User: The target is a phage integrase from Actinobacillus minor.

Target sequence: MKIKNAKPKAKDYSLFDGYNLHLLIKPNNSKLWKFIYQSPETGKRIKLSLGKYPFKTLTEAREEARNYYKLLSDGICPKTHLE

Starting minibinder: QNQQRRRRRNPTRSQRRSLRRLKRLARSILRDIRQGVPISKSIFDQIQELSEDQSEEVFEEVAYVLGQSEQGQSPRRLRRNYRAFIRLLDRELQ

The predicted pose of the binder on its target:
């Protein structure tokens, strides 16, 4: 798994896990789950923070992303649904 | 003040080469969409690979446009998204 072996670099960088879901790796080795999508309700681009790896595991992040994909397929904005 | 520090640094020669390839691939996707042809997984894989060494703005745009393509957005919306992606790439190359 690329994520398990990811090392920090001098700048922020990201690794894909699928398309919308990715892991942001900061220089201090913080690893943050992100999910970017277009709101079906407003048309705005929304970027969600899903938590920190490894406290939020790859399996948990993928499961959460799957729930968001289902909401999006139904025309429901994940951000509004969770709030 | 932090907005001035967000100005992108000039891309390297290698990054510029990859940005040009990204633009060619995005144009190919636009042609496929107009013709009703499915976009190959190989093209998506190349786009993801080429974006890994780019700015966060380019990376996030790739995540966005590929995610929209995977979710079966309308051809009109997909074309709009890929045209916007090309505009971002043009800005990065200038």
């Amino acid at each position: 798994m690329k994520i398990k072996n990811a090392k920090p670099k001098a700048k922020d960088y990201s690794l894909f896990d699928g398309y919308n879901l990715h892991l942001l790796i900061k220089p201090n080795n913080s690893k943050l789950w992100k999910f970017i999508y277009q709101s079906p309700e407003t048309g705005k681009r929304i970027k969600l923070s899903l938590g920190k790896y490894p406290f939020k595991t790859l399996t948990e992040a993928r499961e959460e992303a799957r729930n968001y994909y289902k909401l999006l397929s139904d025309g429901i904005c994940p951000k509004t649904h969770l709030e | 003040q932090n907005q001035q520090r967000r100005r992108r640094r000039n891309p390297t020669r290698s990054q510029r080469r990859s940005l040009r390839r990204l633009k060619r691939l995005a144009r190919s996707i636009l042609r496929d969409i107009r013709q009703g042809v499915p976009i190959s997984k190989s093209i998506f894989d190349q786009i993801q690979e080429l974006s890994e060494d780019q700015s966060e703005e380019v990376f996030e745009e790739v995540a966005y446009v590929l995610g929209q393509s995977e979710q079966g957005q309308s051809p009109r919306r997909l074309r709009r998204n890929y045209r916007a992606f090309i505009r971002l790439l043009d800005r990065e190359l200038q």

Advisor: All structures and outcomes here are computed predictions, and none has been tested experimentally.

User: Binder Phe59 lies against target Ser14, Leu15, Phe16 and His22, and binder Ala63 also touches Phe16. What do p.Phe59Arg and p.Ala63Thr do together?

Advisor: This mutant is predicted to bind better and becomes the working design. Arg59 stretches along target Asp12, Tyr13, Ser14 and Phe16, hydrogen-bonding to Ser14. Thr63 meets target Asn20, Leu21 and Ile36 and hydrogen-bonds to His22. Combining packing with hydrogen bonds probably suits this partly polar surface, though neither mutation can be credited alone.

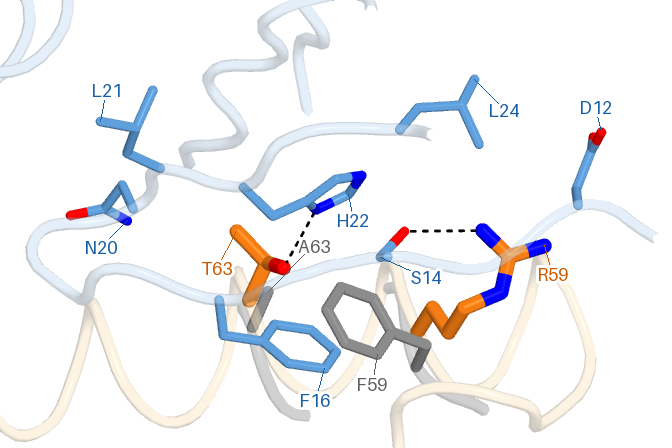
Mutations p.Phe59Arg and p.Ala63Thr, with old side chains gray, new ones orange, and target residues including Ser14, Phe16 and His22 blue. Only one of the repeated predictions is pictured each time, with dashes for its possible hydrogen bonds; a bond that most other predictions lack is treated as absent in the text.

User: What about p.Gln48Arg? Binder Gln48 rests on target Phe16.

Advisor: It is predicted to destabilize the complex greatly. Arg48 finds no lasting partner, the binder shifts, and its residues 51 and 52 lose their hold on target Phe16 and Ser14. A longer, charged side chain may fit poorly beside that aromatic ring.

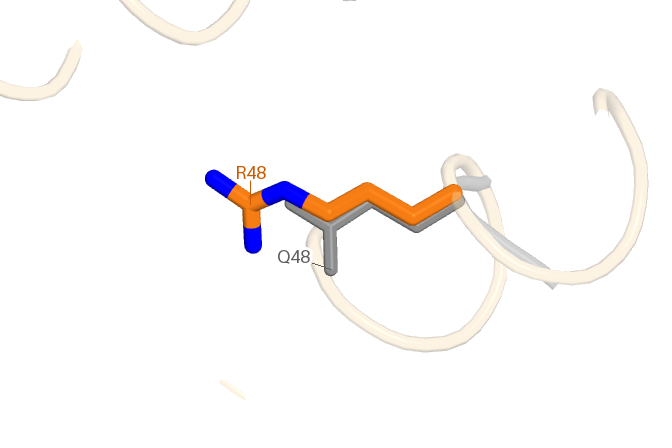
The site of p.Gln48Arg, with the two binders superimposed.

User: Binder Tyr64 contacts target Tyr37, Gln38 and Arg45, hydrogen-bonding to Gln38. How does p.Tyr64Asp fare?

Advisor: The mutant is predicted to bind far worse. It has no reliable placement on the target. Short, charged aspartate probably cannot replace the ring's packing surface.

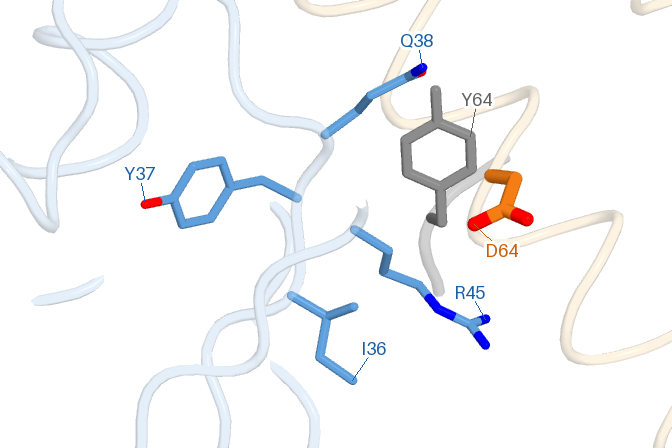
Mutation p.Tyr64Asp beside target Ile36, Tyr37, Gln38 and Arg45.

User: And p.Gly67Leu with p.Gln68Lys? Both original residues graze target Asn20, and Gly67 also brushes target Tyr69.

Advisor: Together they are predicted to destabilize the complex severely. No trustworthy arrangement emerges. Leucine might crowd the interface, or lysine's charge might be unwelcome; this pair cannot separate the two.

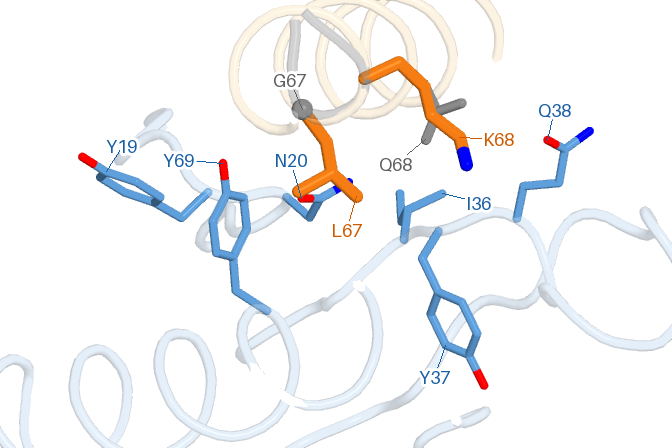
Mutations p.Gly67Leu and p.Gln68Lys overlaid on the working design, near target Asn20, Gln38 and Tyr69.

User: Binder Ser51 and Glu52 touch target Phe16. Glu52 also makes a salt bridge to target Lys2 and a backbone hydrogen bond to Ser14. What happens with p.Ser51Ile and p.Glu52Tyr?

Advisor: The pair is predicted to bind worse. Ile51 still touches target Phe16, while Tyr52 keeps the backbone bond and lies against target Lys9 and Tyr13. Binder residues 48 and 52 no longer pack against Phe16, and the salt bridge disappears, losses that may outweigh the new contacts.

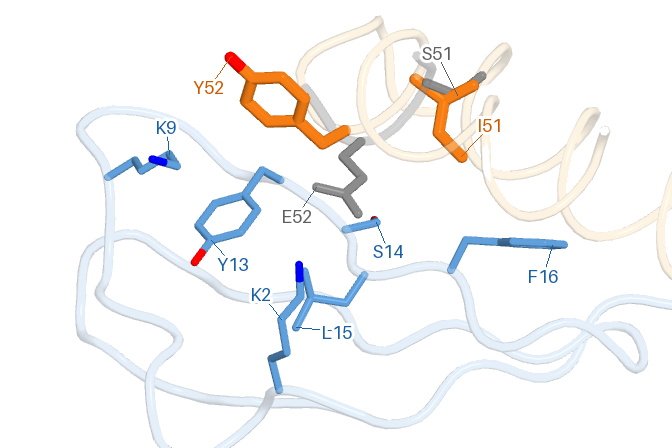
Mutations p.Ser51Ile and p.Glu52Tyr with target Lys2, Lys9, Tyr13, Ser14 and Phe16.

User: Suppose p.Glu52Tyr comes with p.Glu60Gln instead. Binder Glu60 sits against target Ile36 and forms a salt bridge with Lys47.

Advisor: Much worse binding is predicted. The binder's position is too uncertain to read contacts from. Each mutation removes a negative charge paired with a target lysine, which plausibly contributes.

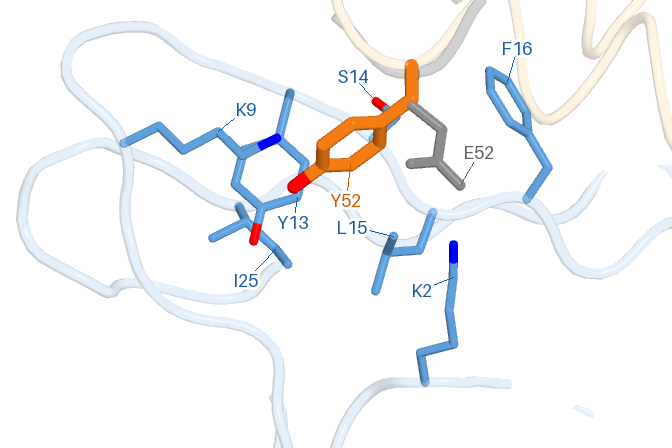
Mutation p.Glu52Tyr overlaid on the working design, near target Lys2, Tyr13, Ser14 and Phe16.

User: What of p.Gln48Leu with p.Gln71Phe? Gln48 touches target Phe16, while Gln71 touches target Tyr69 and hydrogen-bonds to it through the binder backbone.

Advisor: These are predicted to destabilize the complex strongly. No dependable binding mode is found. One or both sites may prefer a polar side chain, but the blame cannot be assigned.

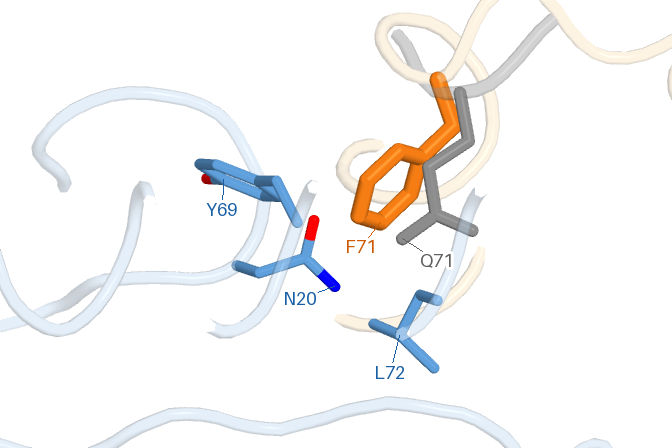
Mutation p.Gln71Phe beside target Asn20, Tyr69 and Leu72.

User: Binder Glu60 and Glu61 pair with target Lys47 and Arg45, respectively. What follows from p.Glu60Arg and p.Glu61Met?

Advisor: This mutant is predicted to bind far worse. It docks differently, and neither new residue keeps a consistent contact. Reversing one charge and removing the other likely spoils the match to this positive patch.

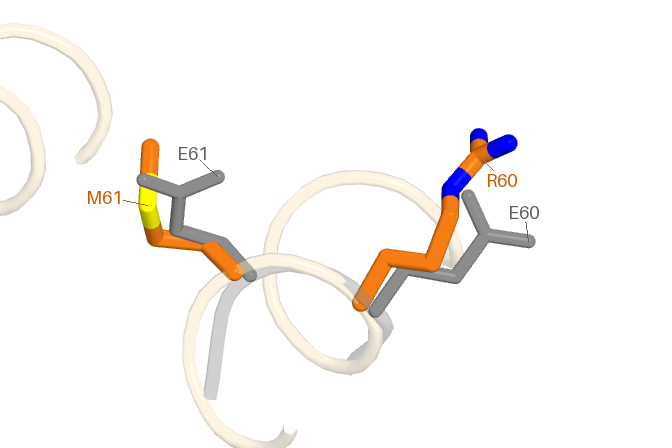
The sites of p.Glu60Arg and p.Glu61Met, with the two binders superimposed.

User: How does p.Gly67Leu do alone, at the glycine that skims target Asn20 and Tyr69?

Advisor: It is predicted to destabilize the complex sharply. Again there is no reliable placement, so leucine is enough to do the damage without binder Lys68. The helix probably approaches the target too closely here for a bulky side chain.

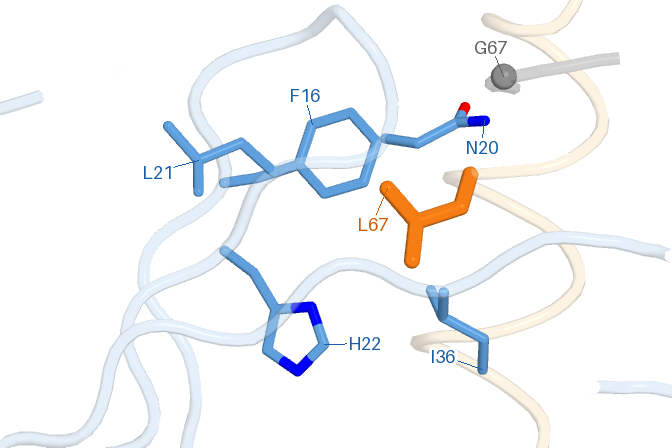
Mutation p.Gly67Leu among target Phe16, Asn20, Leu21, His22 and Ile36.

User: And p.Tyr64Ile, replacing the ring that lies against target Tyr37, Gln38 and Arg45?

Advisor: It is predicted to stabilize the complex, and it joins Arg59 and Thr63 in the working design. Ile64 nestles against target Ile36, Tyr37 and Arg45. Binder Gln68 now supplies a hydrogen bond to target Gln38, and binder Glu60 gains a salt bridge to Arg45. Considering aspartate's result, position 64 seems to want nonpolar packing, with a compact side chain perhaps leaving its neighbors more room.

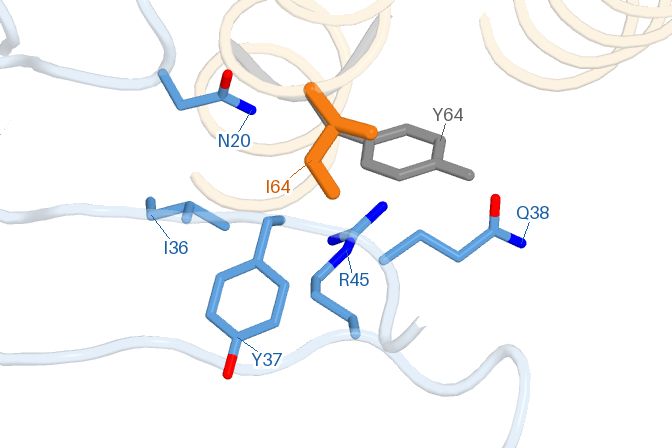
Mutation p.Tyr64Ile with target Ile36, Tyr37, Gln38 and Arg45.

User: Binder Glu60 now bridges target Arg45 and Lys47 while touching Ile36. What does p.Glu60Leu do?

Advisor: The prediction is much worse binding. The mutant has no convincing docked position. Leucine offers packing but no salt bridges, suggesting that charge matters here, consistent with the mutants carrying glutamine or arginine.

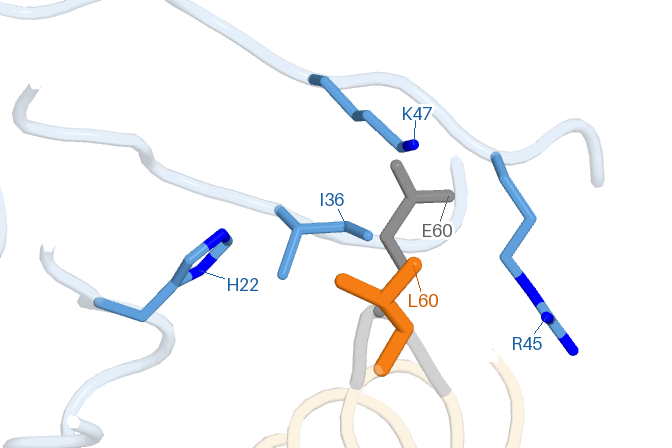
Mutation p.Glu60Leu near target His22, Ile36, Arg45 and Lys47.

User: What about p.Glu52Ile plus p.Glu61Ala? Glu52 touches target Phe16 and bonds to the Ser14 backbone; Glu61 pairs with target Arg45.

Advisor: They are predicted to destabilize the complex greatly. The new contacts are uncertain. Alanine cannot keep the salt bridge, and branched isoleucine might disturb the backbone pairing; either could be responsible.

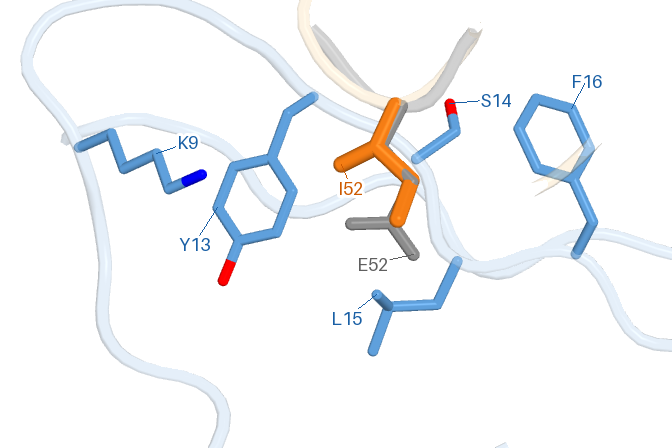
Mutation p.Glu52Ile overlaid on the working design, near target Tyr13, Ser14 and Phe16.

User: Take p.Glu52Asp with p.Gln71Arg, where Glu52 meets target Ser14 and Phe16, and Gln71 meets target Tyr69.

Advisor: This combination is predicted to bind worse. Arg71 retains target Tyr69, reaches Leu72 and Ser73, and hydrogen-bonds to Asn20. Asp52 keeps the backbone bond but loses target Phe16. The shorter side chain may cost more than arginine adds, although neither mutation is tested alone.

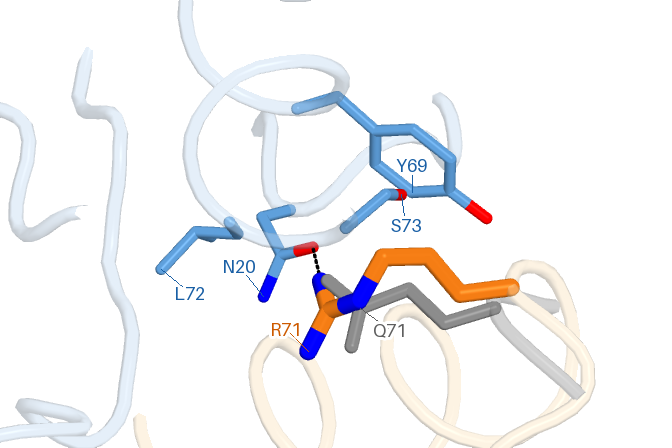
Mutation p.Gln71Arg beside target Asn20, Tyr69, Leu72 and Ser73.

User: Binder Arg59 spans target Asp12, Tyr13, Ser14 and Phe16. How does p.Arg59Lys compare?

Advisor: It is predicted to bind far worse. Lys59 touches only target Ser14 and Phe16, without the hydrogen bond, and binder Glu56 loses its salt bridge to target Lys47. Positive charge alone seems insufficient; arginine's broad, flat tip probably provides both packing and hydrogen bonding.

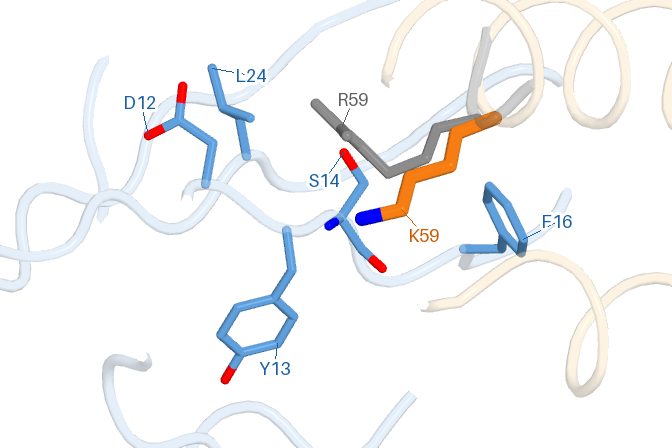
Mutation p.Arg59Lys with target Asp12, Tyr13, Ser14 and Phe16.

User: Binder Glu70 touches target Gly18 and Tyr69, with hydrogen bonds to Tyr69 and the Tyr19 backbone. What does p.Glu70Gln change?

Advisor: Predicted binding is about the same, and the working design keeps glutamate. Gln70 preserves both hydrogen bonds and now leans on target Tyr19, so the charge appears dispensable.

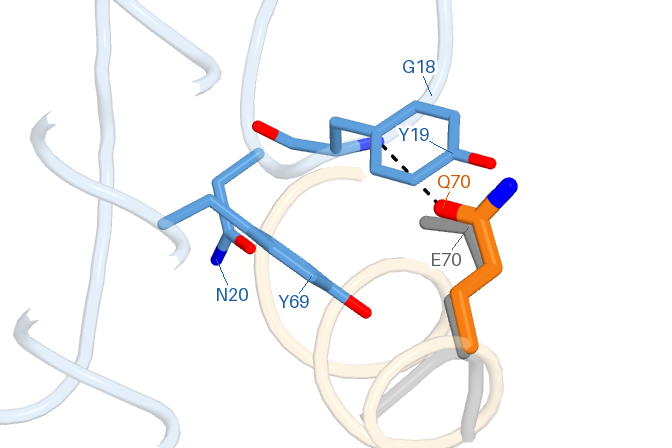
Mutation p.Glu70Gln near target Gly18, Tyr19, Asn20 and Tyr69.

User: And p.Glu57Leu, where the glutamate only brushes target Arg45?

Advisor: It is predicted to leave the complex about as stable as before, and is not carried forward. Leu57 likewise just grazes Arg45, suggesting a peripheral position.

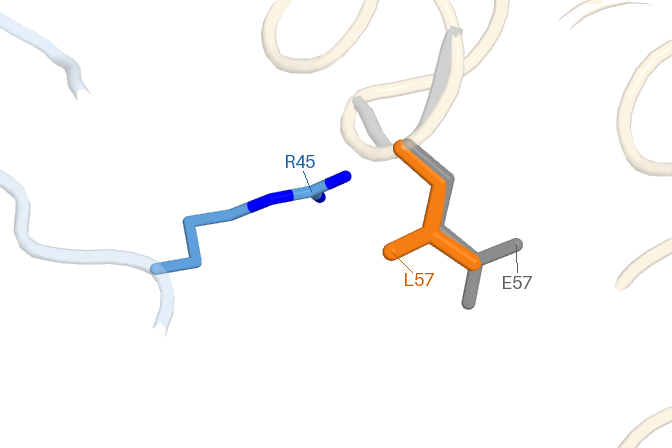
Mutation p.Glu57Leu beside target Arg45.

User: Which design comes out best overall?

Advisor: The one carrying p.Phe59Arg, p.Ala63Thr and p.Tyr64Ile. It is predicted to bind far better than the starting design, with a confidently modelled interface.

Final sequence: QNQQRRRRRNPTRSQRRSLRRLKRLARSILRDIRQGVPISKSIFDQIQELSEDQSEEVREEVTIVLGQSEQGQSPRRLRRNYRAFIRLLDRELQ

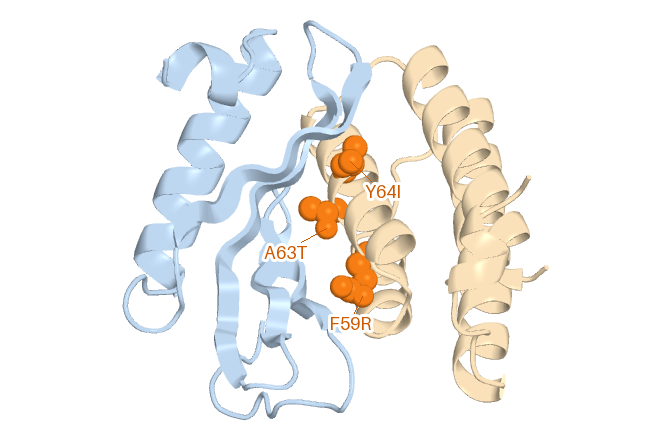
The whole final complex, with the target pale blue, the binder pale orange, and the side chains changed from the start as orange spheres.

User: What does this target want from a binder?

Advisor: The predictions favor an interface centered on the binder's fourth helix. Arginine at 59 covers the target from Asp12 to Phe16, accompanied by small, polar threonine at 63 bonding to target His22. Compact, nonpolar isoleucine at 64 fits against target Ile36 and Tyr37. Glutamates at 56, 60 and 61 complement target Arg45 and Lys47, with the clearest evidence for 60.

Around that core, binder Gln48, Ser51, Glu52 and Val62 surround target Phe16, while polar residues at binder positions 68, 70 and 71 engage target Gln38, Tyr19 and Tyr69. Leucine at 57 and glutamine at 70 are tolerated.

The predictions argue against bulk at binder position 67, aspartate at 64, lysine at 59, arginine at 48 and loss of the negative charge at 60. They also favor keeping Glu52, although its replacements all come paired with other mutations.